Fitting a minibinder to a BFN domain protein

The starting design is a 69-residue minibinder with two strands and two helices. Its first strand pairs with a strand of the target, a BFN domain-containing protein from unclassified Candidatus Omnitrophota, while its helices cover a largely hydrophobic surface. Everything said here about structure and binding comes from computed predictions, not from measurements.

The target, possibly one domain of the full protein, is: MKLTKIYSLIFIPPLAQYVVTLEEADGSRLIPIWIGISEGASIAMVLEGEKFKRPLTHDLTVNLIKALGGSLEKIIISDLKENAYYATLILKQGERSLEIDSRPSDAIALAVRTGAPIFVEEKVLALCPVINKPISEDEVKNFEKEIENLRPEDFFKKLDESPPQEGLE

The starting design is: RRESEKYRTYFNFKDKDGKERVLVVEFDPDSDPEEFAEKLAKALRKIYDKGSKKGALNLYKLVKRILRR

Co-folded model of the target and the binder:
């Protein structure tokens, strides 16, 4: 499995959804994962460092783990089946190690709150729509000409297709 | 009640000096595709001007990939 970090969290207004993109820590691959608006907002709050007036569900979850003497060791984006991503939480409780199925959105929301590392399984990297990060100077020059006249059609080809969903095993 | 319903896009990039930076773009929930495109284009130009030309193109390619599937 590969260590990753959050590259971007993108709100897509026409679809009312977020996409969280993970980046390999030492690679050029980007893994975009479609997530729900509430879960994306939960991640966004942590990325901004906003203070909460009340515990949110993800904050409550962290508090429950701690209250039971546990900690979140890591999360793993563990599978991609039929265009749905799946995640696994790895918890420690004393010397016990527990594996809990999770949606990727919830797993990432817990990881950013706890500082737990985010991993992606190799089989997921092999199956996902990976975007190469290396860019030629010719691509930059062409982009330089395009950037001043960008239009919606430069981003949106079809908006009537349903995005991939999260899975839970 | 839900008066804080501006939604934000976050993008990490490195500037000319190699320093990690975060670009934040706010959207209303009902932003139309034209408004989204205009705000994103402005964000891409800002990243480009700060010396991260490849960072701006990476974000552009990512968004196109996400939306064009």
């Amino acid at each position: 499995m590969k260590l990753t970090k959050i590259y971007s969290l993108i709100f897509i207004p026409p679809l009312a959804q977020y996409v969280v993109t993970l980046e390999e820590a030492d690679g050029s691959r980007l893994i975009p994962i479609w997530i729900g608006i509430s879960e994306g907002a939960s991640i966004a709050m942590v990325l901004e460092g906003e203070k909460f007036k009340r515990p949110l569900t993800h904050d409550l979850t962290v508090n429950l783990i701690k209250a039971l003497g546990g900690s979140l060791e890591k999360i793993i984006i563990s599978d991609l089946k039929e265009n749905a991503y799946y995640a696994t939480l790895i918890l420690k409780q004393g010397e016990r190690s527990l594996e809990i199925d999770s949606r990727p959105s919830d797993a990432i929301a817990l990881a950013v709150r706890t500082g737990a590392p985010i991993f992606v399984e190799e089989k997921v990297l092999a199956l996902c729509p990976v975007i190469n990060k290396p860019i030629s100077e010719d691509e930059v020059k062409n982009f330089e000409k395009e950037i001043e006249n960008l239009r919606p059609e430069d981003f949106f080809k079809k908006l009537d297709e349903s995005p991939p969903q999260e899975g839970l095993e | 009640r839900r008066e804080s319903e501006k939604y934000r896009t976050y993008f990490n990039f490195k500037d000319k000096d190699g320093k990690e930076r975060v670009l934040v773009v706010e959207f209303d929930p009902d932003s139309d595709p034209e408004e989204f495109a205009e705000k994103l284009a402005k964000a891409l130009r800002k990243i480009y001007d700060k010396g991260s030309k490849k960072g701006a193109l990476n974000l552009y390619k990512l968004v196109k990939r996400i939306l064009r599937r």

The binder's Tyr10 makes backbone hydrogen bonds with the target's Leu9, and the binder's helices gather around the target's Phe143, Phe155 and Phe156. Each new design is made from the best so far, called the template, and compared with it. Mutations always refer to the binder.

What does Arg8Tyr/Phe27Tyr, one mutation in each strand, do? Predicted binding is about the same. Arg8 forms salt bridges with the target's Glu48 and Glu50, whereas tyrosine only grazes that area, so those charge pairs seem dispensable. Tyr27 rests on the target's Phe11 and Pro13, as phenylalanine does. The template stays.

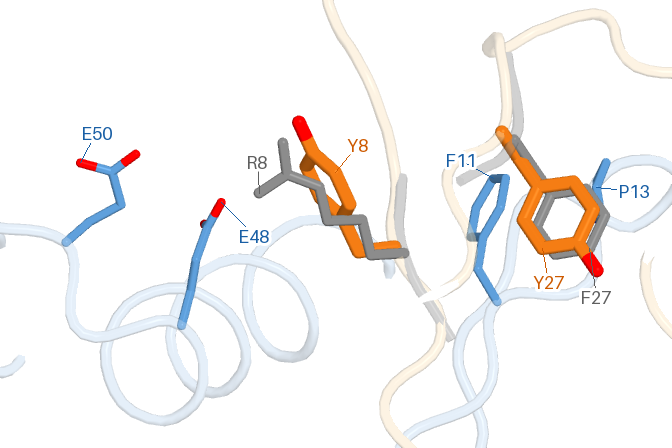
Arg8Tyr/Phe27Tyr near the target's Phe11, Pro13, Glu48 and Glu50, with old side chains in gray, new ones in orange and target residues in blue. Here and below, any dashes link polar atoms that lie close in one sampled model; only those that persist from model to model count as bonds in the text.

How does Arg8Lys/Leu57Phe compare? It leaves predicted binding level, and is not kept. Lysine holds the salt bridge to the target's Glu48 but not to Glu50. In the second helix, Phe57 keeps leucine's contacts with the target's Ile135, Glu139 and Phe143 but loses Val140, so the larger side chain finds no new partner.

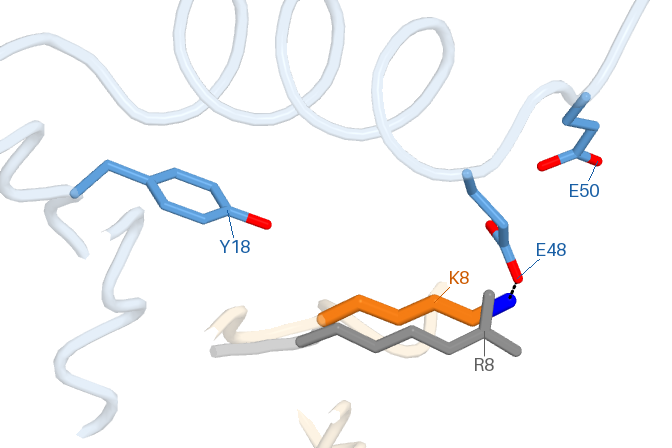
Arg8Lys with the target's Tyr18, Glu48 and Glu50.

What about Pro29Ala, in the loop before the first helix? Predicted binding is stronger, and this becomes the template. Both residues only brush the target's Phe11 and Pro13, so the contacts do not explain the gain. Removing proline's rigid ring may let the loop settle differently.

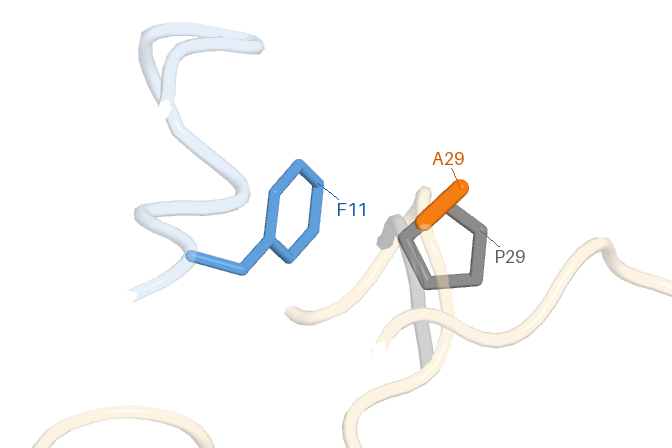
Pro29Ala beside the target's Phe11.

Does Leu40Ala/Lys54Glu, one mutation in each helix, matter? There is little change in predicted binding, and the template stands. The smaller Ala40 still reaches the target's Phe155, and position 54 lies against the target's Ile135 with either charge.

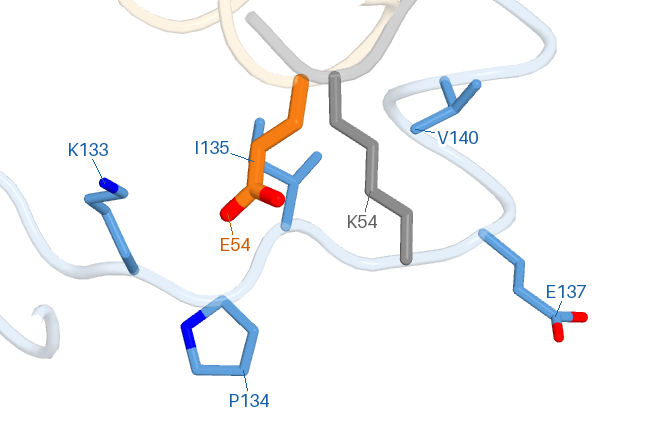
Lys54Glu near the target's Lys133, Ile135 and Glu137.

What happens with Arg8Lys/Thr9Ser in the first strand? The design has stronger predicted binding, and both mutations are carried forward. Lysine repeats arginine's salt bridge to the target's Glu48. Serine, like threonine, touches the target's Ile10 and hydrogen bonds to the backbone of its Phe11. The binder's Arg45 regains contact with the target's Ile147, but nothing at the mutated sites accounts for the improvement.

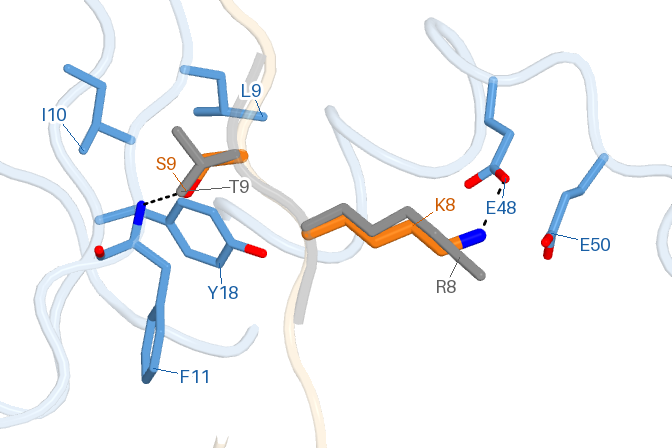
Arg8Lys/Thr9Ser with the target's Ile10, Phe11, Tyr18 and Glu48.

How does Ala37Leu fare in the first helix? Predicted binding holds steady, so alanine stays. Alanine touches the target's Pro152 and Phe156, while leucine reaches Leu150, Arg151, Pro152 and Phe155. However, the binder's Ala41 and Leu44 lose Phe155, which suggests that the packing is merely redistributed.

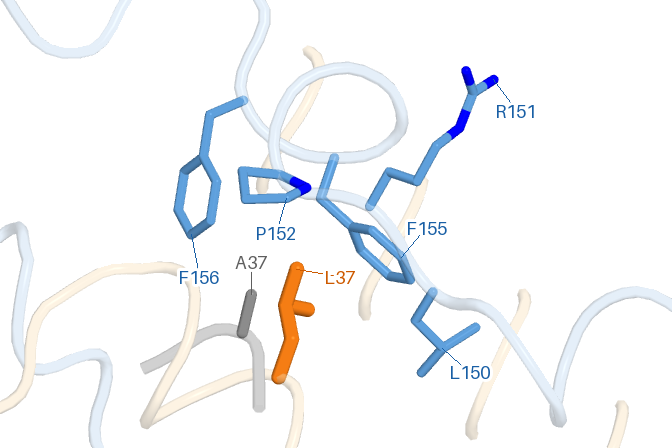
Ala37Leu among the target's Leu150, Arg151, Pro152, Phe155 and Phe156.

What comes of Tyr10Met/Phe36Asn? Predicted binding is far weaker, and the pair is dropped. Met10 preserves the strand pairing but loses tyrosine's side-chain contact with the target's Leu9 and its hydrogen bond to Glu48. Phe36 covers the target's Ile12, Pro13 and Pro14, whereas the small, polar asparagine reaches only Pro13. This design alone cannot say which loss matters.

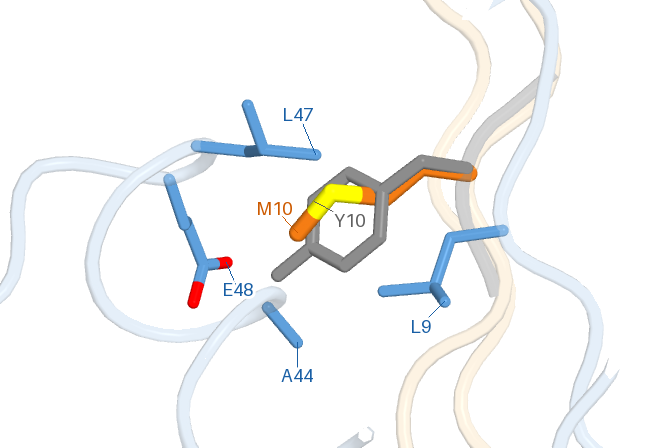
Tyr10Met with the target's Leu9, Ala44, Leu47 and Glu48.

Does Glu34Asp/Leu59Gln make a difference? Predicted binding hardly moves, and neither mutation is kept. The shorter acid at 34 still meets the target's Pro152. Leu59 only skims the target's Tyr7 and Ile10, and glutamine makes fuller contact with that tyrosine, to no evident benefit.

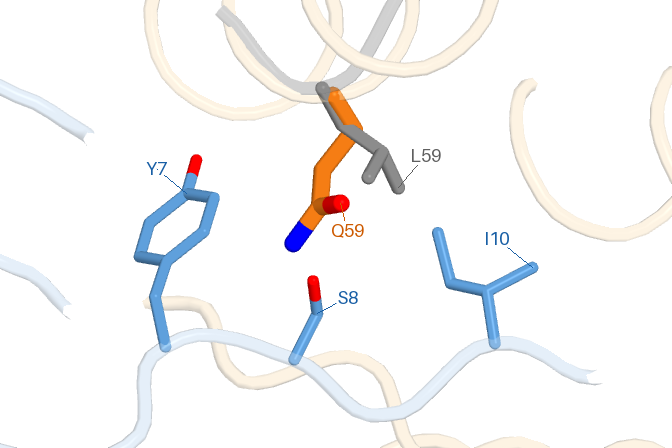
Leu59Gln near the target's Tyr7, Ser8 and Ile10.

What is the effect of Tyr10Arg? The prediction shows similar binding, and the template is retained. Arginine keeps the strand pairing, gives up side-chain contact with the target's Leu9 and Ala44, and forms a salt bridge with its Glu48. The binder's Lys8 switches from that glutamate to Glu50, so the new charge pair appears to replace an existing one.

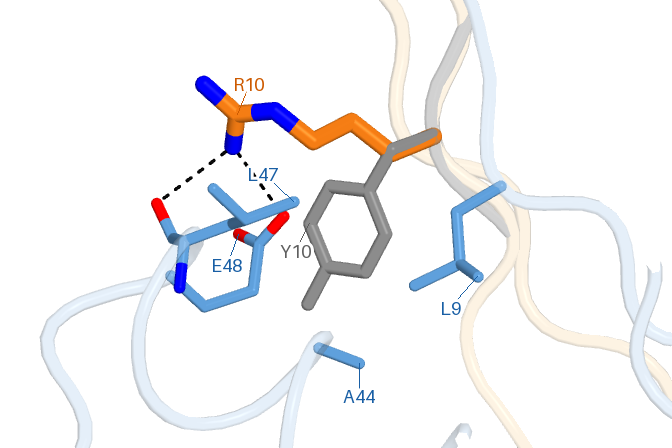
Tyr10Arg with the target's Leu9, Ala44, Leu47 and Glu48.

How about Glu34Ala, early in the first helix? Predicted binding is essentially unchanged, so the template stays. Glutamate leans on the target's Pro152, which alanine scarcely reaches. That contact probably contributes little.

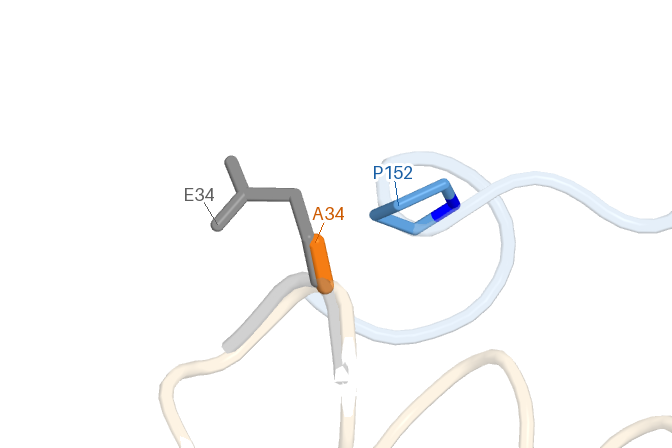
Glu34Ala beside the target's Pro152.

What does Tyr48Gln do at the other end of that helix? It gives about the same predicted binding, and is not adopted. Tyrosine touches the target's Phe143, Glu144 and Ile147 and hydrogen bonds to the glutamate, while glutamine keeps only Ile147. A well-connected residue is not necessarily an essential one.

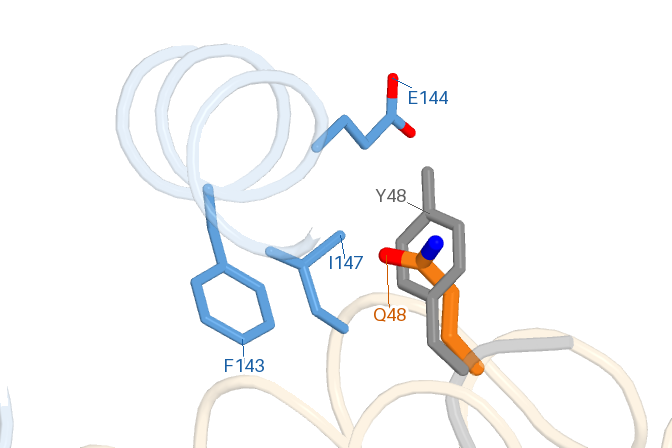
Tyr48Gln with the target's Phe143, Glu144 and Ile147.

Where does Asn58Leu, in the second helix, lead? Predicted binding is neither stronger nor weaker, and asparagine remains. It touches the target's Lys133, and leucine adds the target's Tyr7, Leu30 and Ile135. The contacts do not explain why this extra hydrophobic packing brings no gain.

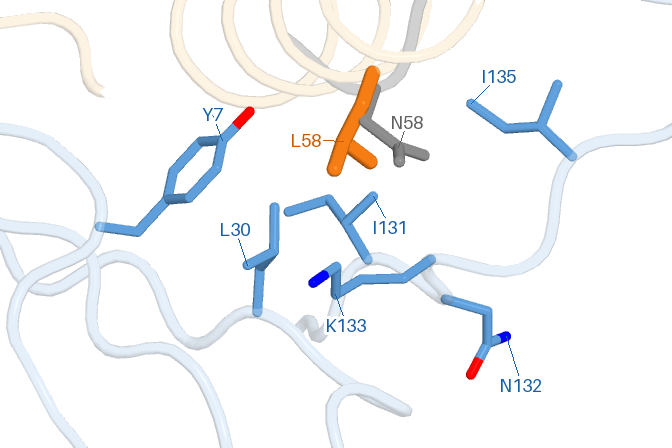
Asn58Leu among the target's Tyr7, Leu30, Lys133 and Ile135.

What follows from Phe11Glu in the first strand? Predicted binding is weaker, and the mutation is discarded. Both side chains lie against the target's Ile10, but glutamate puts a charge where an aromatic ring meets a hydrophobic partner. The likely cost is burying that charge, or losing the ring's support for the binder's own fold.

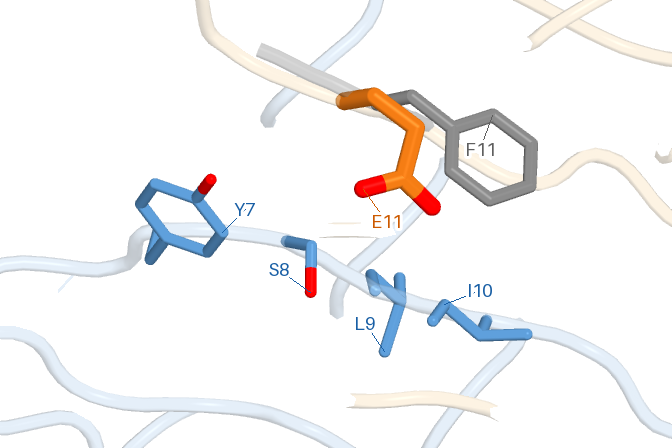
Phe11Glu along the target's Tyr7, Ser8, Leu9 and Ile10.

What if Lys8Arg restores the original residue? Predicted binding stays where it is, and lysine is kept. Both residues make the same salt bridge to the target's Glu48. Since they appear interchangeable, Thr9Ser is the likelier source of the earlier gain from Arg8Lys/Thr9Ser.

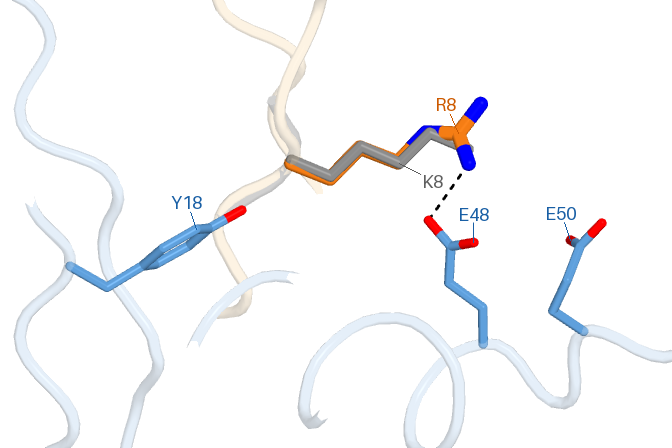
Lys8Arg with the target's Tyr18, Glu48 and Glu50.

How does Ala56Leu play out in the second helix? The result is far weaker predicted binding, so alanine stays. Both residues touch the target's Phe143, but with leucine the binder's Tyr60 and Ala41 lose contact with the target's Phe155. The space probably fits only a small side chain, with extra bulk disturbing the packing nearby.

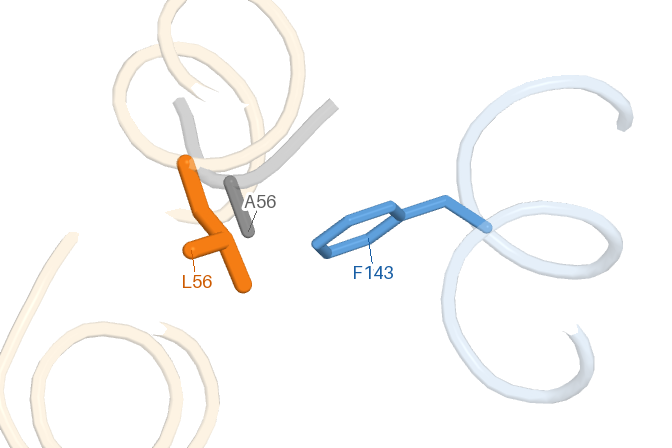
Ala56Leu against the target's Phe143.

Does Leu40Ile change anything? Predicted binding is comparable, and the template stands. Isoleucine meets the target's Phe155 just as leucine does. Together with the earlier alanine, this suggests that the position accepts several hydrophobic shapes.

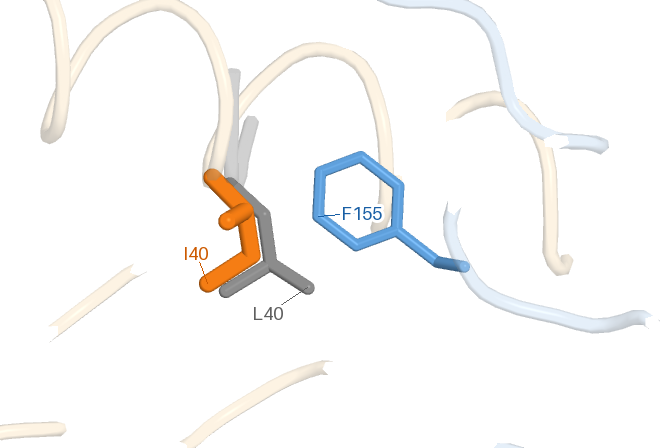
Leu40Ile against the target's Phe155.

What does Tyr10Met do by itself? It makes no real difference to predicted binding, and is not kept. Methionine again loses the hydrogen bond to the target's Glu48, while keeping the strand pairing and contacts with the target's Ala44, Leu47 and Glu48. The large drop with Tyr10Met/Phe36Asn therefore points to Phe36Asn, probably through the loss of hydrophobic cover.

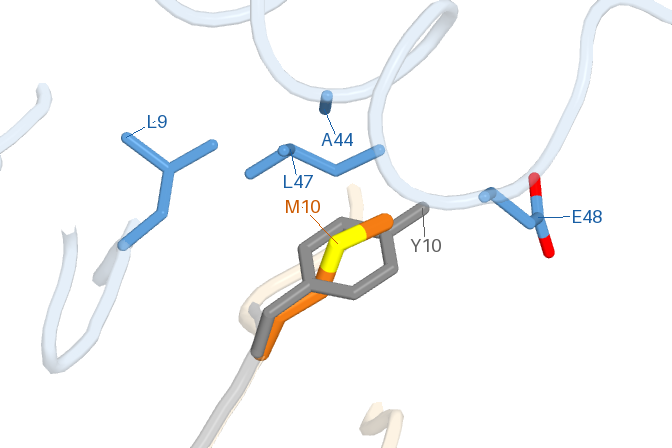
Tyr10Met alone, with the target's Leu9, Ala44, Leu47 and Glu48.

And Tyr10Phe/Ser31Ala, which removes a hydroxyl at each site? Predicted binding is stronger, and this becomes the template. Phe10 keeps the strand pairing and tyrosine's contacts with the target's Leu9, Ala44, Leu47 and Glu48, giving up only the hydrogen bond to the glutamate. In the loop, Ala31 touches the target's Pro13, as serine does. Less polar side chains may suit these mostly nonpolar surroundings, but neither mutation is tested alone.

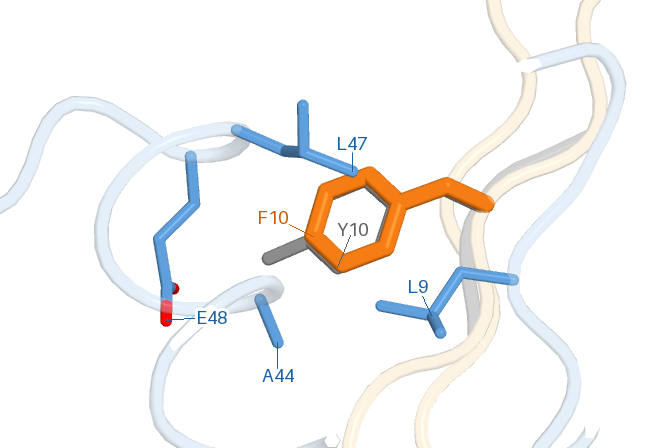
Tyr10Phe with the target's Leu9, Ala44, Leu47 and Glu48.

That design is the best overall. It carries Arg8Lys/Thr9Ser/Tyr10Phe/Pro29Ala/Ser31Ala, with a confidently modelled interface and far stronger predicted binding than the start.

Its sequence is: RRESEKYKSFFNFKDKDGKERVLVVEFDADADPEEFAEKLAKALRKIYDKGSKKGALNLYKLVKRILRR

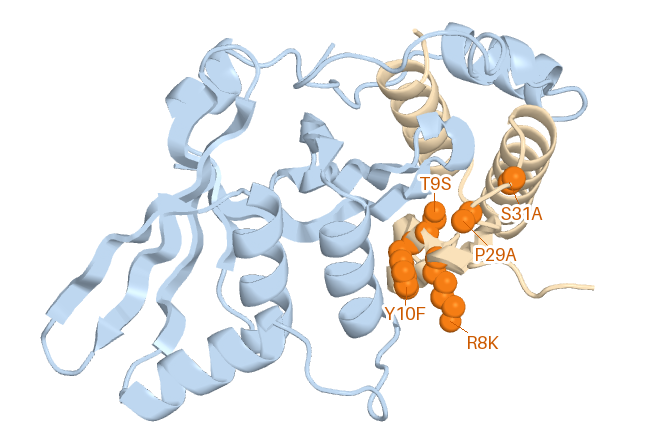
The whole final complex, with the target in pale blue, the binder in pale orange and side chains that differ from the start as orange spheres.

For this target, the predictions favor a paired strand alongside closely fitted hydrophobic helices. In the strand, the binder's positions 10 and 12 make backbone hydrogen bonds with the target's Leu9 and Tyr7. The side chain at 10 can vary, with phenylalanine in the best design. Serine appears preferable to threonine at 9, and either lysine or arginine suits 8, opposite the target's Glu48. In the loop, alanine is favored over proline at 29, and the best design also has it at 31.

The clearest preferences are for a large hydrophobic residue at the binder's position 36, over the target's Ile12, Pro13 and Pro14, a ring like phenylalanine at 11, against the target's Ile10, and a small residue at 56, against the target's Phe143. The binder's Leu44, Tyr60, Val63 and Leu67 surround the target's Phe155, and its Leu62 and Ile66 cover the target's sheet, though none of these is varied here. The predictions argue against an acid at 11, a small polar residue at 36 and bulk at 56, and show no reward for the larger hydrophobic side chains tried at 37, 57 and 58.